User: I'm trying to understand the surface of a bacterial cephalosporin hydroxylase that a small two-helix binder is meant to cover. What makes it a hard chemical problem?

Advisor: It is two surfaces in one. Two target helices offer a greasy strip, with V67, V70 and L74 on one and L101, L102 and V106 on the other. Around it sit charged and polar groups: D90, D94, H95, K98 and R77. A binder has to bury oily side chains in the strip while answering the charges at its rim.

User: Here are the sequences I have.
Target: MYQEIIYELKPDLIIECGTCYGGSALYLASVLDLIGKGHVLTIDIFPQPNRPSHDRITYLTASSVSVTAVQTILSMRKPNDVILVILDSDHSKDHVAKELLLYKSVVTAGSYIIVEDTSINGNPVSPDWGPGPMEAVEEFLATNNNFIIDKSKHKFFISFNPKGFLKKIK
Starting binder: HVTERQVRRRRRILMPVEDRLAPLLTELVEVHDAKGSEDPEFKRVLRRAEEVGRVKDVAAARYFRPLRQWERQQAAQ

Structure prediction before any mutation:
Amino acid sequence: MYQEIIYELKPDLIIECGTCYGGSALYLASVLDLIGKGHVLTIDIFPQPNRPSHDRITYLTASSVSVTAVQTILSMRKPNDVILVILDSDHSKDHVAKELLLYKSVVTAGSYIIVEDTSINGNPVSPDWGPGPMEAVEEFLATNNNFIIDKSKHKFFISFNPKGFLKKIK
Amino acid sequence: HVTERQVRRRRRILMPVEDRLAPLLTELVEVHDAKGSEDPEFKRVLRRAEEVGRVKDVAAARYFRPLRQWERQQAAQ
């Protein structure tokens, strides 16, 4: 799924909010190896020992909603870069809403913000979780008409991210 | 390893600061896009974001100190 999006976009920068042990960052970097360009900036408030090393990965210990994160992004991006954003750090509605507010200005037109775990809080799993990523997406789309849901990314598998593929139109 | 309790604590501590900081950071990105990092407007927004972020750093230090000690202990092993 990410491989299809990454292959189509050929992004110059992938920003991942939520690193954990770095497994997904290594996967993303490996896909970029096959494309021959691009870099991963992966952001988490916690460092971890023994994360995988890769020339295409930069690990940043910071909040995804911080001066440090934004300044790092601004130092790494170039004019006309294609920037893909993945939000996978905190599964609360309020935090994801703040990430969407900020990262809508970072992602580039024609690219995506991918919001992970929109299935929680009864969509259809974990019905007692409380407001989560789906509720943040719904609120975001009500006021941000330059993003649309790309349903074509659900085609071949049961989606754990219903409505989570937000394409920036302009 | 971050526990569910630690995650909920982070939300309670950091959420009010994120409410103030996210709009400033959004503005910072947009001013950078329009005017670049040398423009006085960029520098003014950055200064405001840094001031609000300083409050967030103080709150985080109070609650993440035990995690930093744990990390140092892991690195020493």
The starting binder is our first template, and a mutant replaces it only if its predicted binding is better. Has any of this been measured?

Advisor: No. Nothing here was tested in the lab; the structures and every effect on binding come from a model's predictions.

User: Start on binder helix 2, where F42 rests against the target's L74. Tell me if F to Y at position 42 compromises binding.

Advisor: It doesn't, by prediction: binding is about the same, and the template stays. Y42 lightly touches the target's Q71 and L74. Tyrosine keeps the aromatic ring and adds a polar group, which may be why little changes.

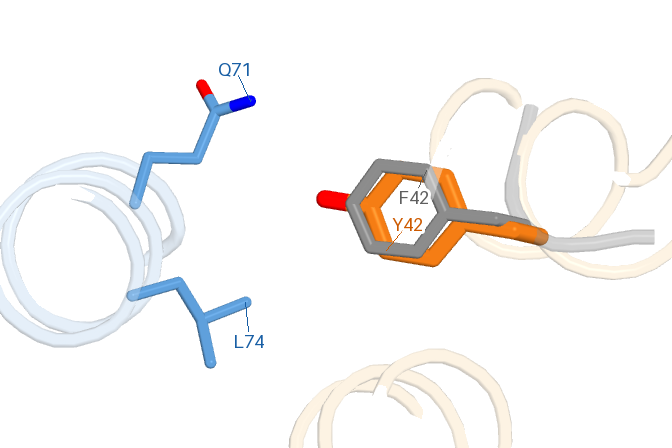
F to Y at position 42, with the old side chain in gray, the new one in orange and the target's Q71 and L74 in blue. Only one of the repeated predictions is pictured each time, with dashes for its possible hydrogen bonds; the discussion ignores those that don't recur across predictions.

User: On binder helix 1, V29 contacts the target's S105 and V106. What is the net effect on binding when the template is altered by V to I at position 29?

Advisor: No net effect is predicted, so the template is unchanged. I29 keeps S105 but exchanges V106 for V70. The side chain is slightly larger and just as greasy, so this looks like one modest contact traded for another.

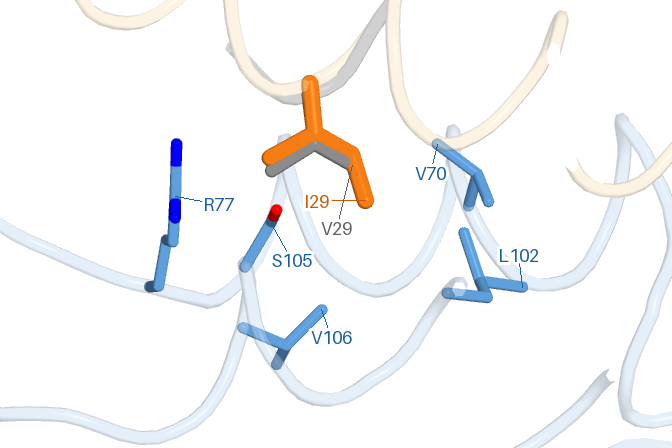
V to I at position 29, shown with the target's V70, L102, S105 and V106.

User: Now a double mutant on helix 1: A to V at position 22 and T to I at position 26. A22 lies against the target's K98, and T26 hydrogen-bonds to the backbone of its L101. Will the pair let the binder engage the target more strongly?

Advisor: About as strongly, according to the model, and the template stays. V22 still meets K98, while I26 gives up the hydrogen bond and rests on L101 and L102. Nearby, the binder's E18 leaves the target's H95 for a salt bridge with K98, but D19 and P23 lose packing. Gains and losses may cancel; the pair doesn't show what either substitution does alone.

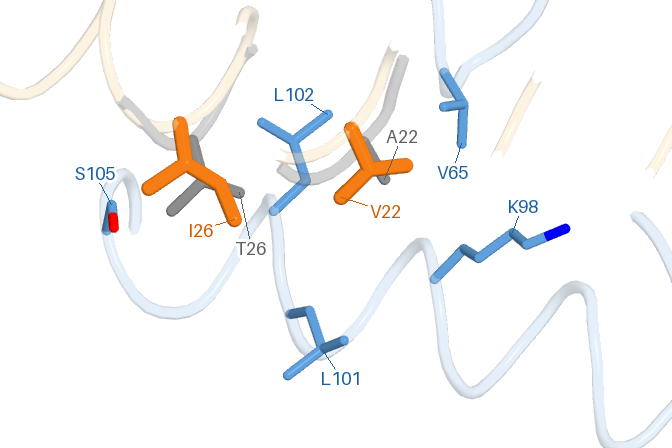
T to I at position 26 and A to V at position 22, near the target's K98, L101 and L102.

User: Next, H to N at position 32 with A to V at position 49. H32, on helix 1, contacts the target's L74 and hydrogen-bonds to its R77; A49, on helix 2, only grazes V67. Claim: this mutant and the template bind the target about equally. True or false?

Advisor: False; the mutant is predicted to bind worse, and the template is kept. N32 retains both of the old contacts, and V49 sits more firmly on V67. But other helix 2 residues lose theirs: L46 with the target's Q71, E50 with V67, and K56 with S63. Those losses may explain the drop, though not which substitution causes it.

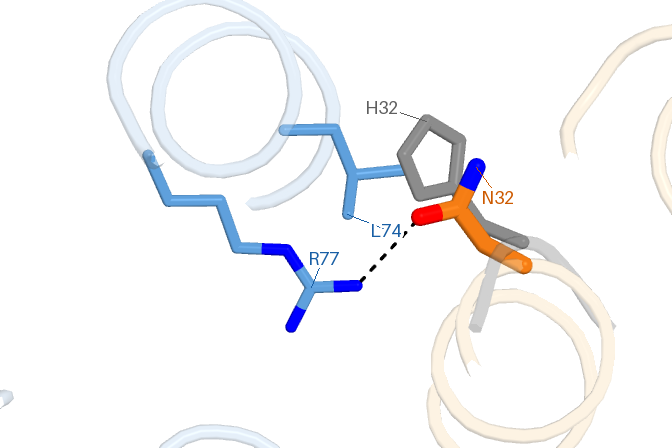
H to N at position 32, beside the target's L74 and R77.

User: What's the binding outcome of V to Y at position 2 plus E to M at position 50? V2, in the loop before helix 1, has no steady target contact, while E50, on helix 2, lies against the target's V67.

Advisor: No meaningful shift is expected, and the template stands. Y2 finds no steady partner either, and M50 makes only a slight contact with V67. Neither new side chain gains a firm hold, which fits the flat result.

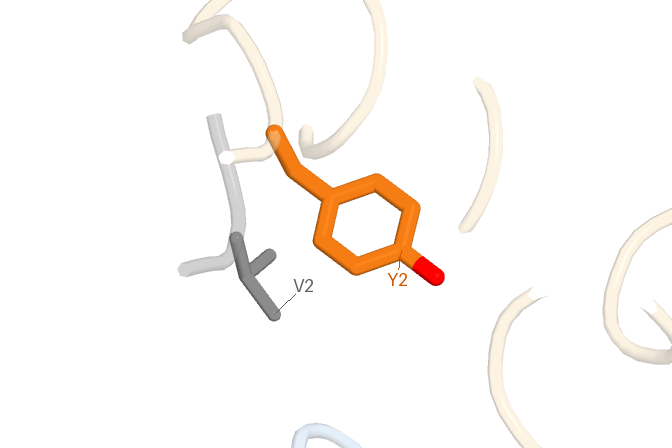
V to Y at position 2, with the old binder laid onto the new pose; no target residue is close enough to be drawn.

User: Toward the end of helix 2, F64 rests on the target's F46. Tell me if F to N at position 64 compromises binding.

Advisor: Binding is intact in the prediction, at about the template's level, so the template stays. N64 makes no steady contact. Losing an aromatic pairing at no visible cost suggests that F64 contributes little in this particular pose.

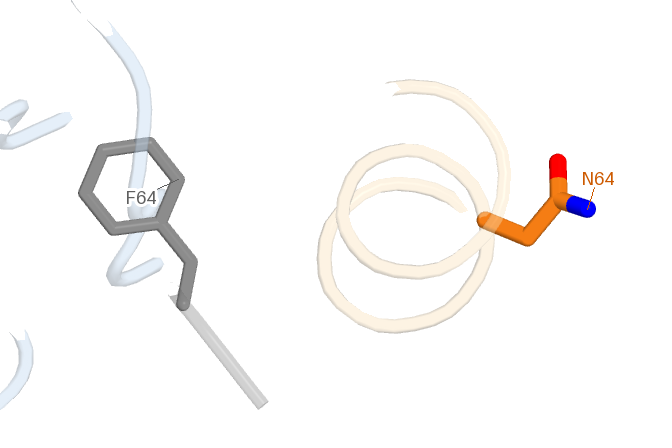
F to N at position 64, with the old binder laid onto the new pose; no target residue is close enough to be drawn.

User: Back to helix 1, with E to L at position 18 and V to I at position 29 together. E18 hydrogen-bonds to the target's H95, and V29 touches S105 and V106. What is the net effect on binding?

Advisor: A net gain in predicted binding, so this double mutant becomes the template. L18 rests on the target's V65 and K98, and I29 on V70 and S105. The binder also shifts, and its Y63 now packs against and hydrogen-bonds to the target's D90. V to I at position 29 did nothing noticeable alone, so the gain probably needs L18, whose greasy side chain suits V65. L18 by itself is untested.

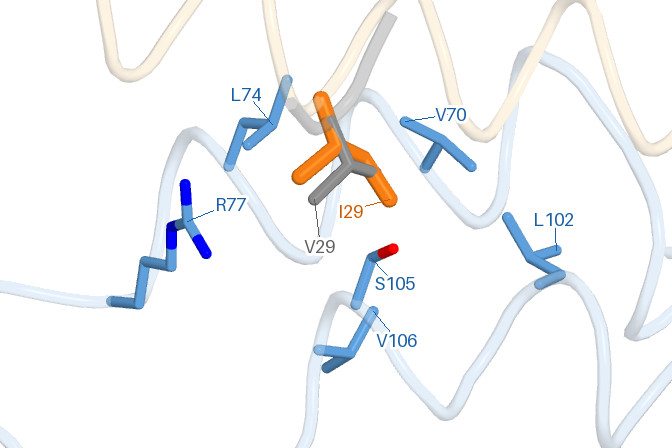
V to I at position 29 in the double mutant, near the target's V70, L102, S105 and V106.

User: From that new template, take L to V at position 46 and A to R at position 49, both on helix 2. L46 lies against the target's Q71, and A49 just reaches V67. Will they let the binder engage the target more strongly?

Advisor: No, far less strongly, the model predicts, and the template stays. It can't place this mutant on the target with any confidence, so there are no new contacts to interpret. A shorter side chain at 46 and a charged one facing greasy V67 could both hurt, but the two aren't separated.

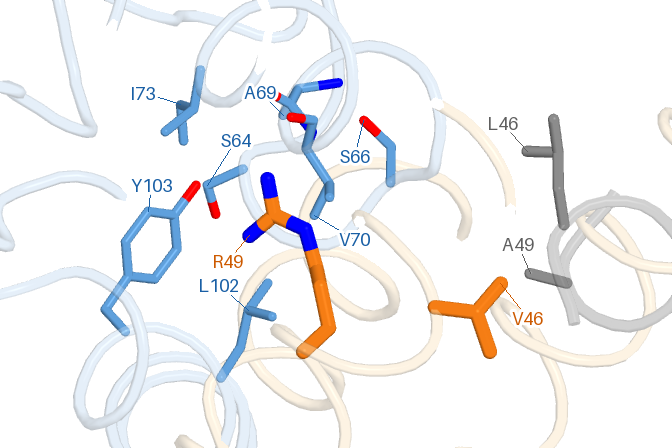
L to V at position 46 and A to R at position 49, laid onto the earlier design's pose near the target's S66, V70 and L102.

User: M15, on helix 1, packs against the target's D94 and H95. Claim: the mutant with M to N at position 15 and the template bind about equally. True or false?

Advisor: False; predicted binding is worse, and the template is retained. N15 does hydrogen-bond to D94, but contact with H95 goes, and the binder's Y63 and F64 both lose D90. One polar bond probably doesn't repay the loss of methionine's larger, greasier side chain.

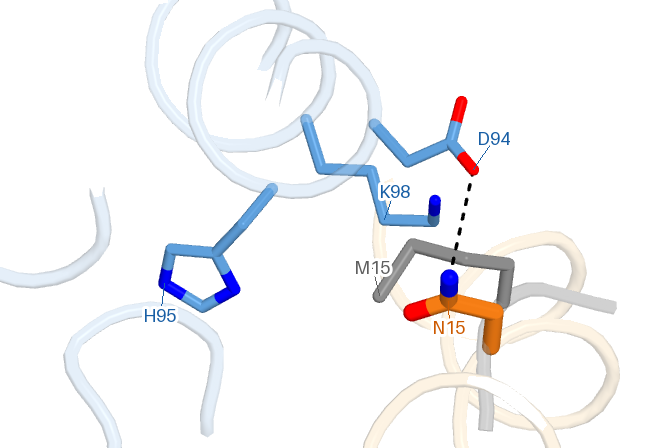
M to N at position 15, beside the target's D94, H95 and K98.

User: What's the binding outcome of A to V at position 22 alone, in this template? A22 makes only slight contact with the target's V65, K98 and L101.

Advisor: An improvement, by prediction, and this mutant becomes the template. V22 settles against L101 and L102, while the binder's R11 gains D94, M15 gains K98 and L21 gains V65. D19 loses its packing on K98. As a single substitution, it earns the credit here: the larger aliphatic side chain likely fills space beside the leucines that alanine left open.

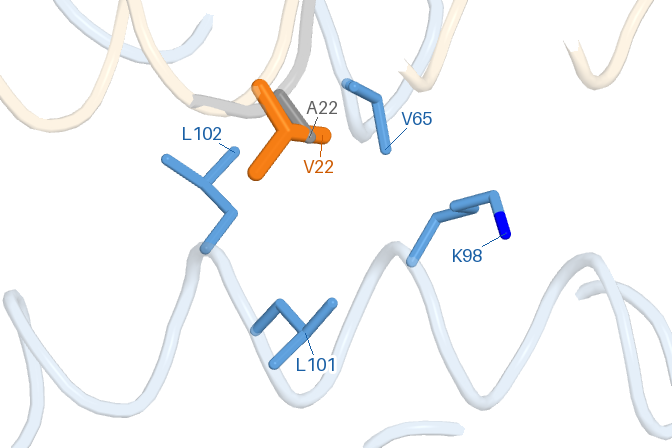
A to V at position 22, near the target's V65, K98, L101 and L102.

User: E4, near the start of helix 1, has no steady target contact. Tell me if E to D at position 4 compromises binding.

Advisor: Yes, the model expects weaker binding, so the template stays. D4 has no steady contact either, and the charge is the same. The contacts don't explain this result.

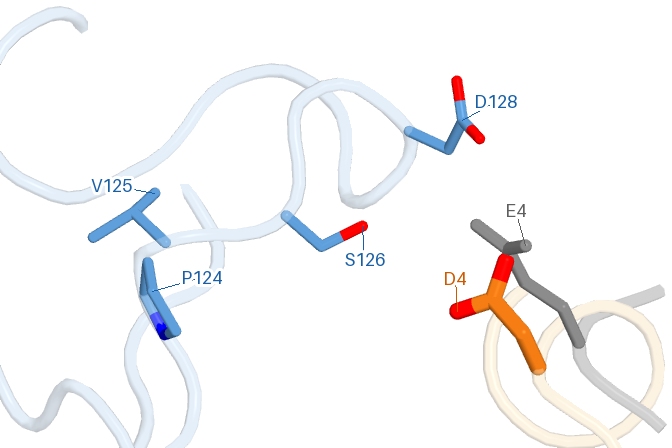
E to D at position 4, with the target's P124, V125, S126 and D128 drawn.

User: What is the net effect of D to N at position 19 together with F to N at position 64? D19, on helix 1, forms a salt bridge with the target's K98. In this template F64 touches I45, F46, D90 and H95.

Advisor: A net loss in predicted binding; the template is kept. N19 has only a hydrogen bond to K98, and N64 keeps only I45. Losing a negative charge opposite a lysine and an aromatic ring from a fuller pocket may both matter, but the pair can't say which matters more.

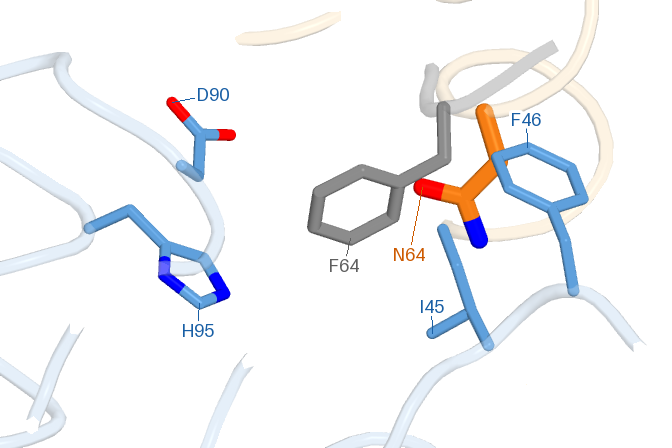
F to N at position 64, beside the target's I45, F46, D90 and H95.

User: Consider L to S at position 28, on helix 1, with F to I at position 42, on helix 2. L28 brushes the target's V70, and F42 rests on L74. Will this mutant engage the target more strongly?

Advisor: No, much less strongly, by prediction, and the template holds. S28 only skims V70 and L74, and I42 has no steady contact. Less greasy bulk at 28 and a lost aromatic ring at 42 are both plausible causes, still tangled together.

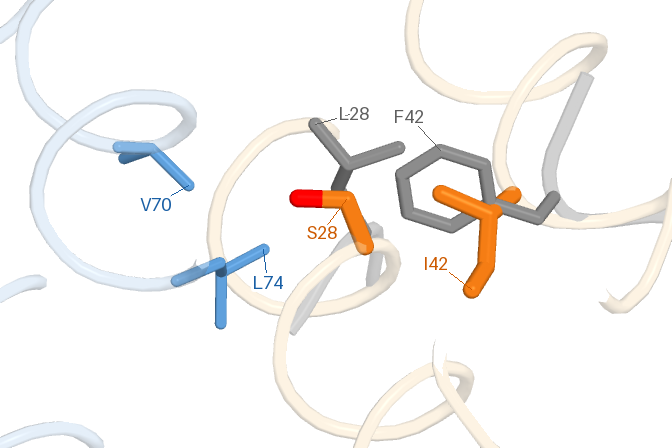
L to S at position 28 and F to I at position 42, near the target's V70 and L74.

User: Claim: the mutant with R to Q at position 11 and I to Y at position 29 binds about as well as the template. True or false? Both sit on helix 1; R11 contacts the target's S92 and D94, and I29 contacts V70.

Advisor: False; it is predicted to bind worse, and the template stays. Y29 touches more of the target, namely V70, L74, L102, S105 and V106, while Q11 hydrogen-bonds to S92 but loses D94. More contact evidently isn't enough. Losing a positive charge near D94 may contribute, though tyrosine's bulk could too.

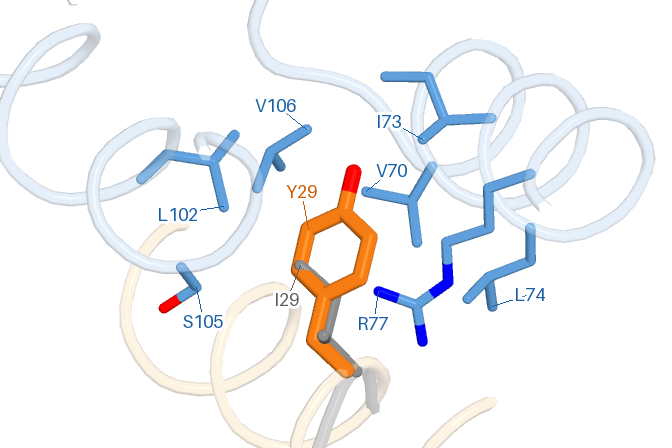
I to Y at position 29, surrounded by the target's V70, L74, L102, S105 and V106.

User: What's the binding outcome of R to E at position 48? R48 is on helix 2, without a steady target contact.

Advisor: No meaningful shift is predicted, and the template stays. E48 has no steady contact either, so even a reversed charge seems to matter little here.

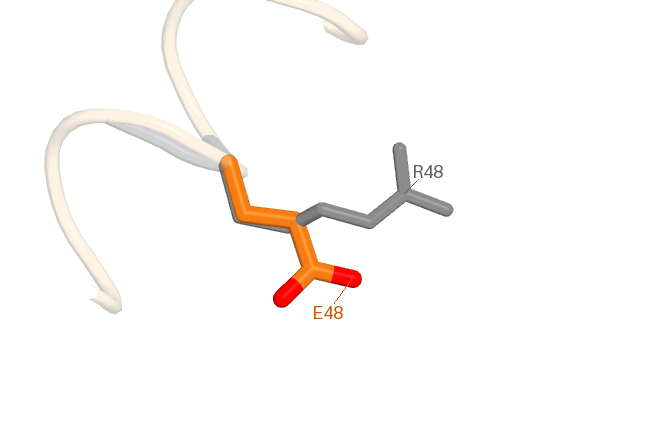
R to E at position 48, where no target residue is close enough to be drawn.

User: Now L to E at position 18, on helix 1, with W to Y at position 70, on helix 2. L18 rests on the target's V65 and K98; W70 has no steady contact. Tell me if this compromises binding.

Advisor: Yes, severely, in the model's view, and the template is kept. E18 still touches K98 but loses V65, and Y70 has no steady contact. The binder's R11 also loses D94, and M15 loses H95 and K98. Replacing a greasy side chain beside V65 with a charged one is a likely factor, but W to Y at position 70 can't be excluded.

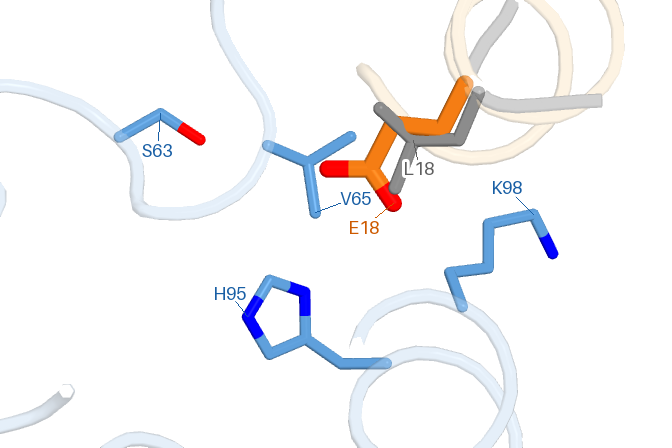
L to E at position 18, near the target's S63, V65, H95 and K98.

User: So which design comes out on top?

Advisor: The standing template: the starting binder with L18, V22 and I29. Its predicted binding is far better than the start's, though whether it really binds is unknown.
Final binder: HVTERQVRRRRRILMPVLDRLVPLLTELIEVHDAKGSEDPEFKRVLRRAEEVGRVKDVAAARYFRPLRQWERQQAAQ

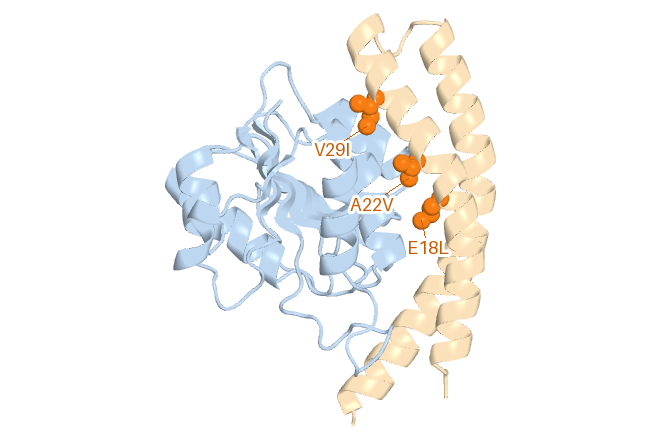
The whole final complex, with the target in pale blue, the binder in pale orange and the side chains that differ from the start as orange spheres.

User: What does this target want from a binder?

Advisor: The predictions favor a greasy face on helix 1, with charges at its edges. Position 22 has the clearest case: valine beats alanine against the target's L101 and L102, though it showed no gain earlier, when paired with isoleucine at 26. Position 18 appears to want leucine beside V65, but every test there included a second substitution. Position 15 favors methionine over asparagine. At 29, isoleucine serves well; tyrosine came with a loss, but alongside the change at 11.

On helix 2, position 42 accepts either aromatic, phenylalanine or tyrosine, against L74; isoleucine was tried only with serine at 28, and that pair fared badly. Leucine at 46 and a small residue at 49 look safest, again judged from paired changes. F64 seemed dispensable in the first pose, but is worth keeping now that it touches more of the target.

For the rim, the predictions favor keeping D19 opposite K98, R11 near D94, and D33 paired with R77, though the first two were tested only in pairs and D33 never was. Avoid putting small polar or charged side chains where the surface is greasy, and don't count contacts as proof of strength. Finally, treat quiet positions with care: 48 tolerates a reversed charge, yet a tiny change at 4 is predicted to hurt for no visible reason.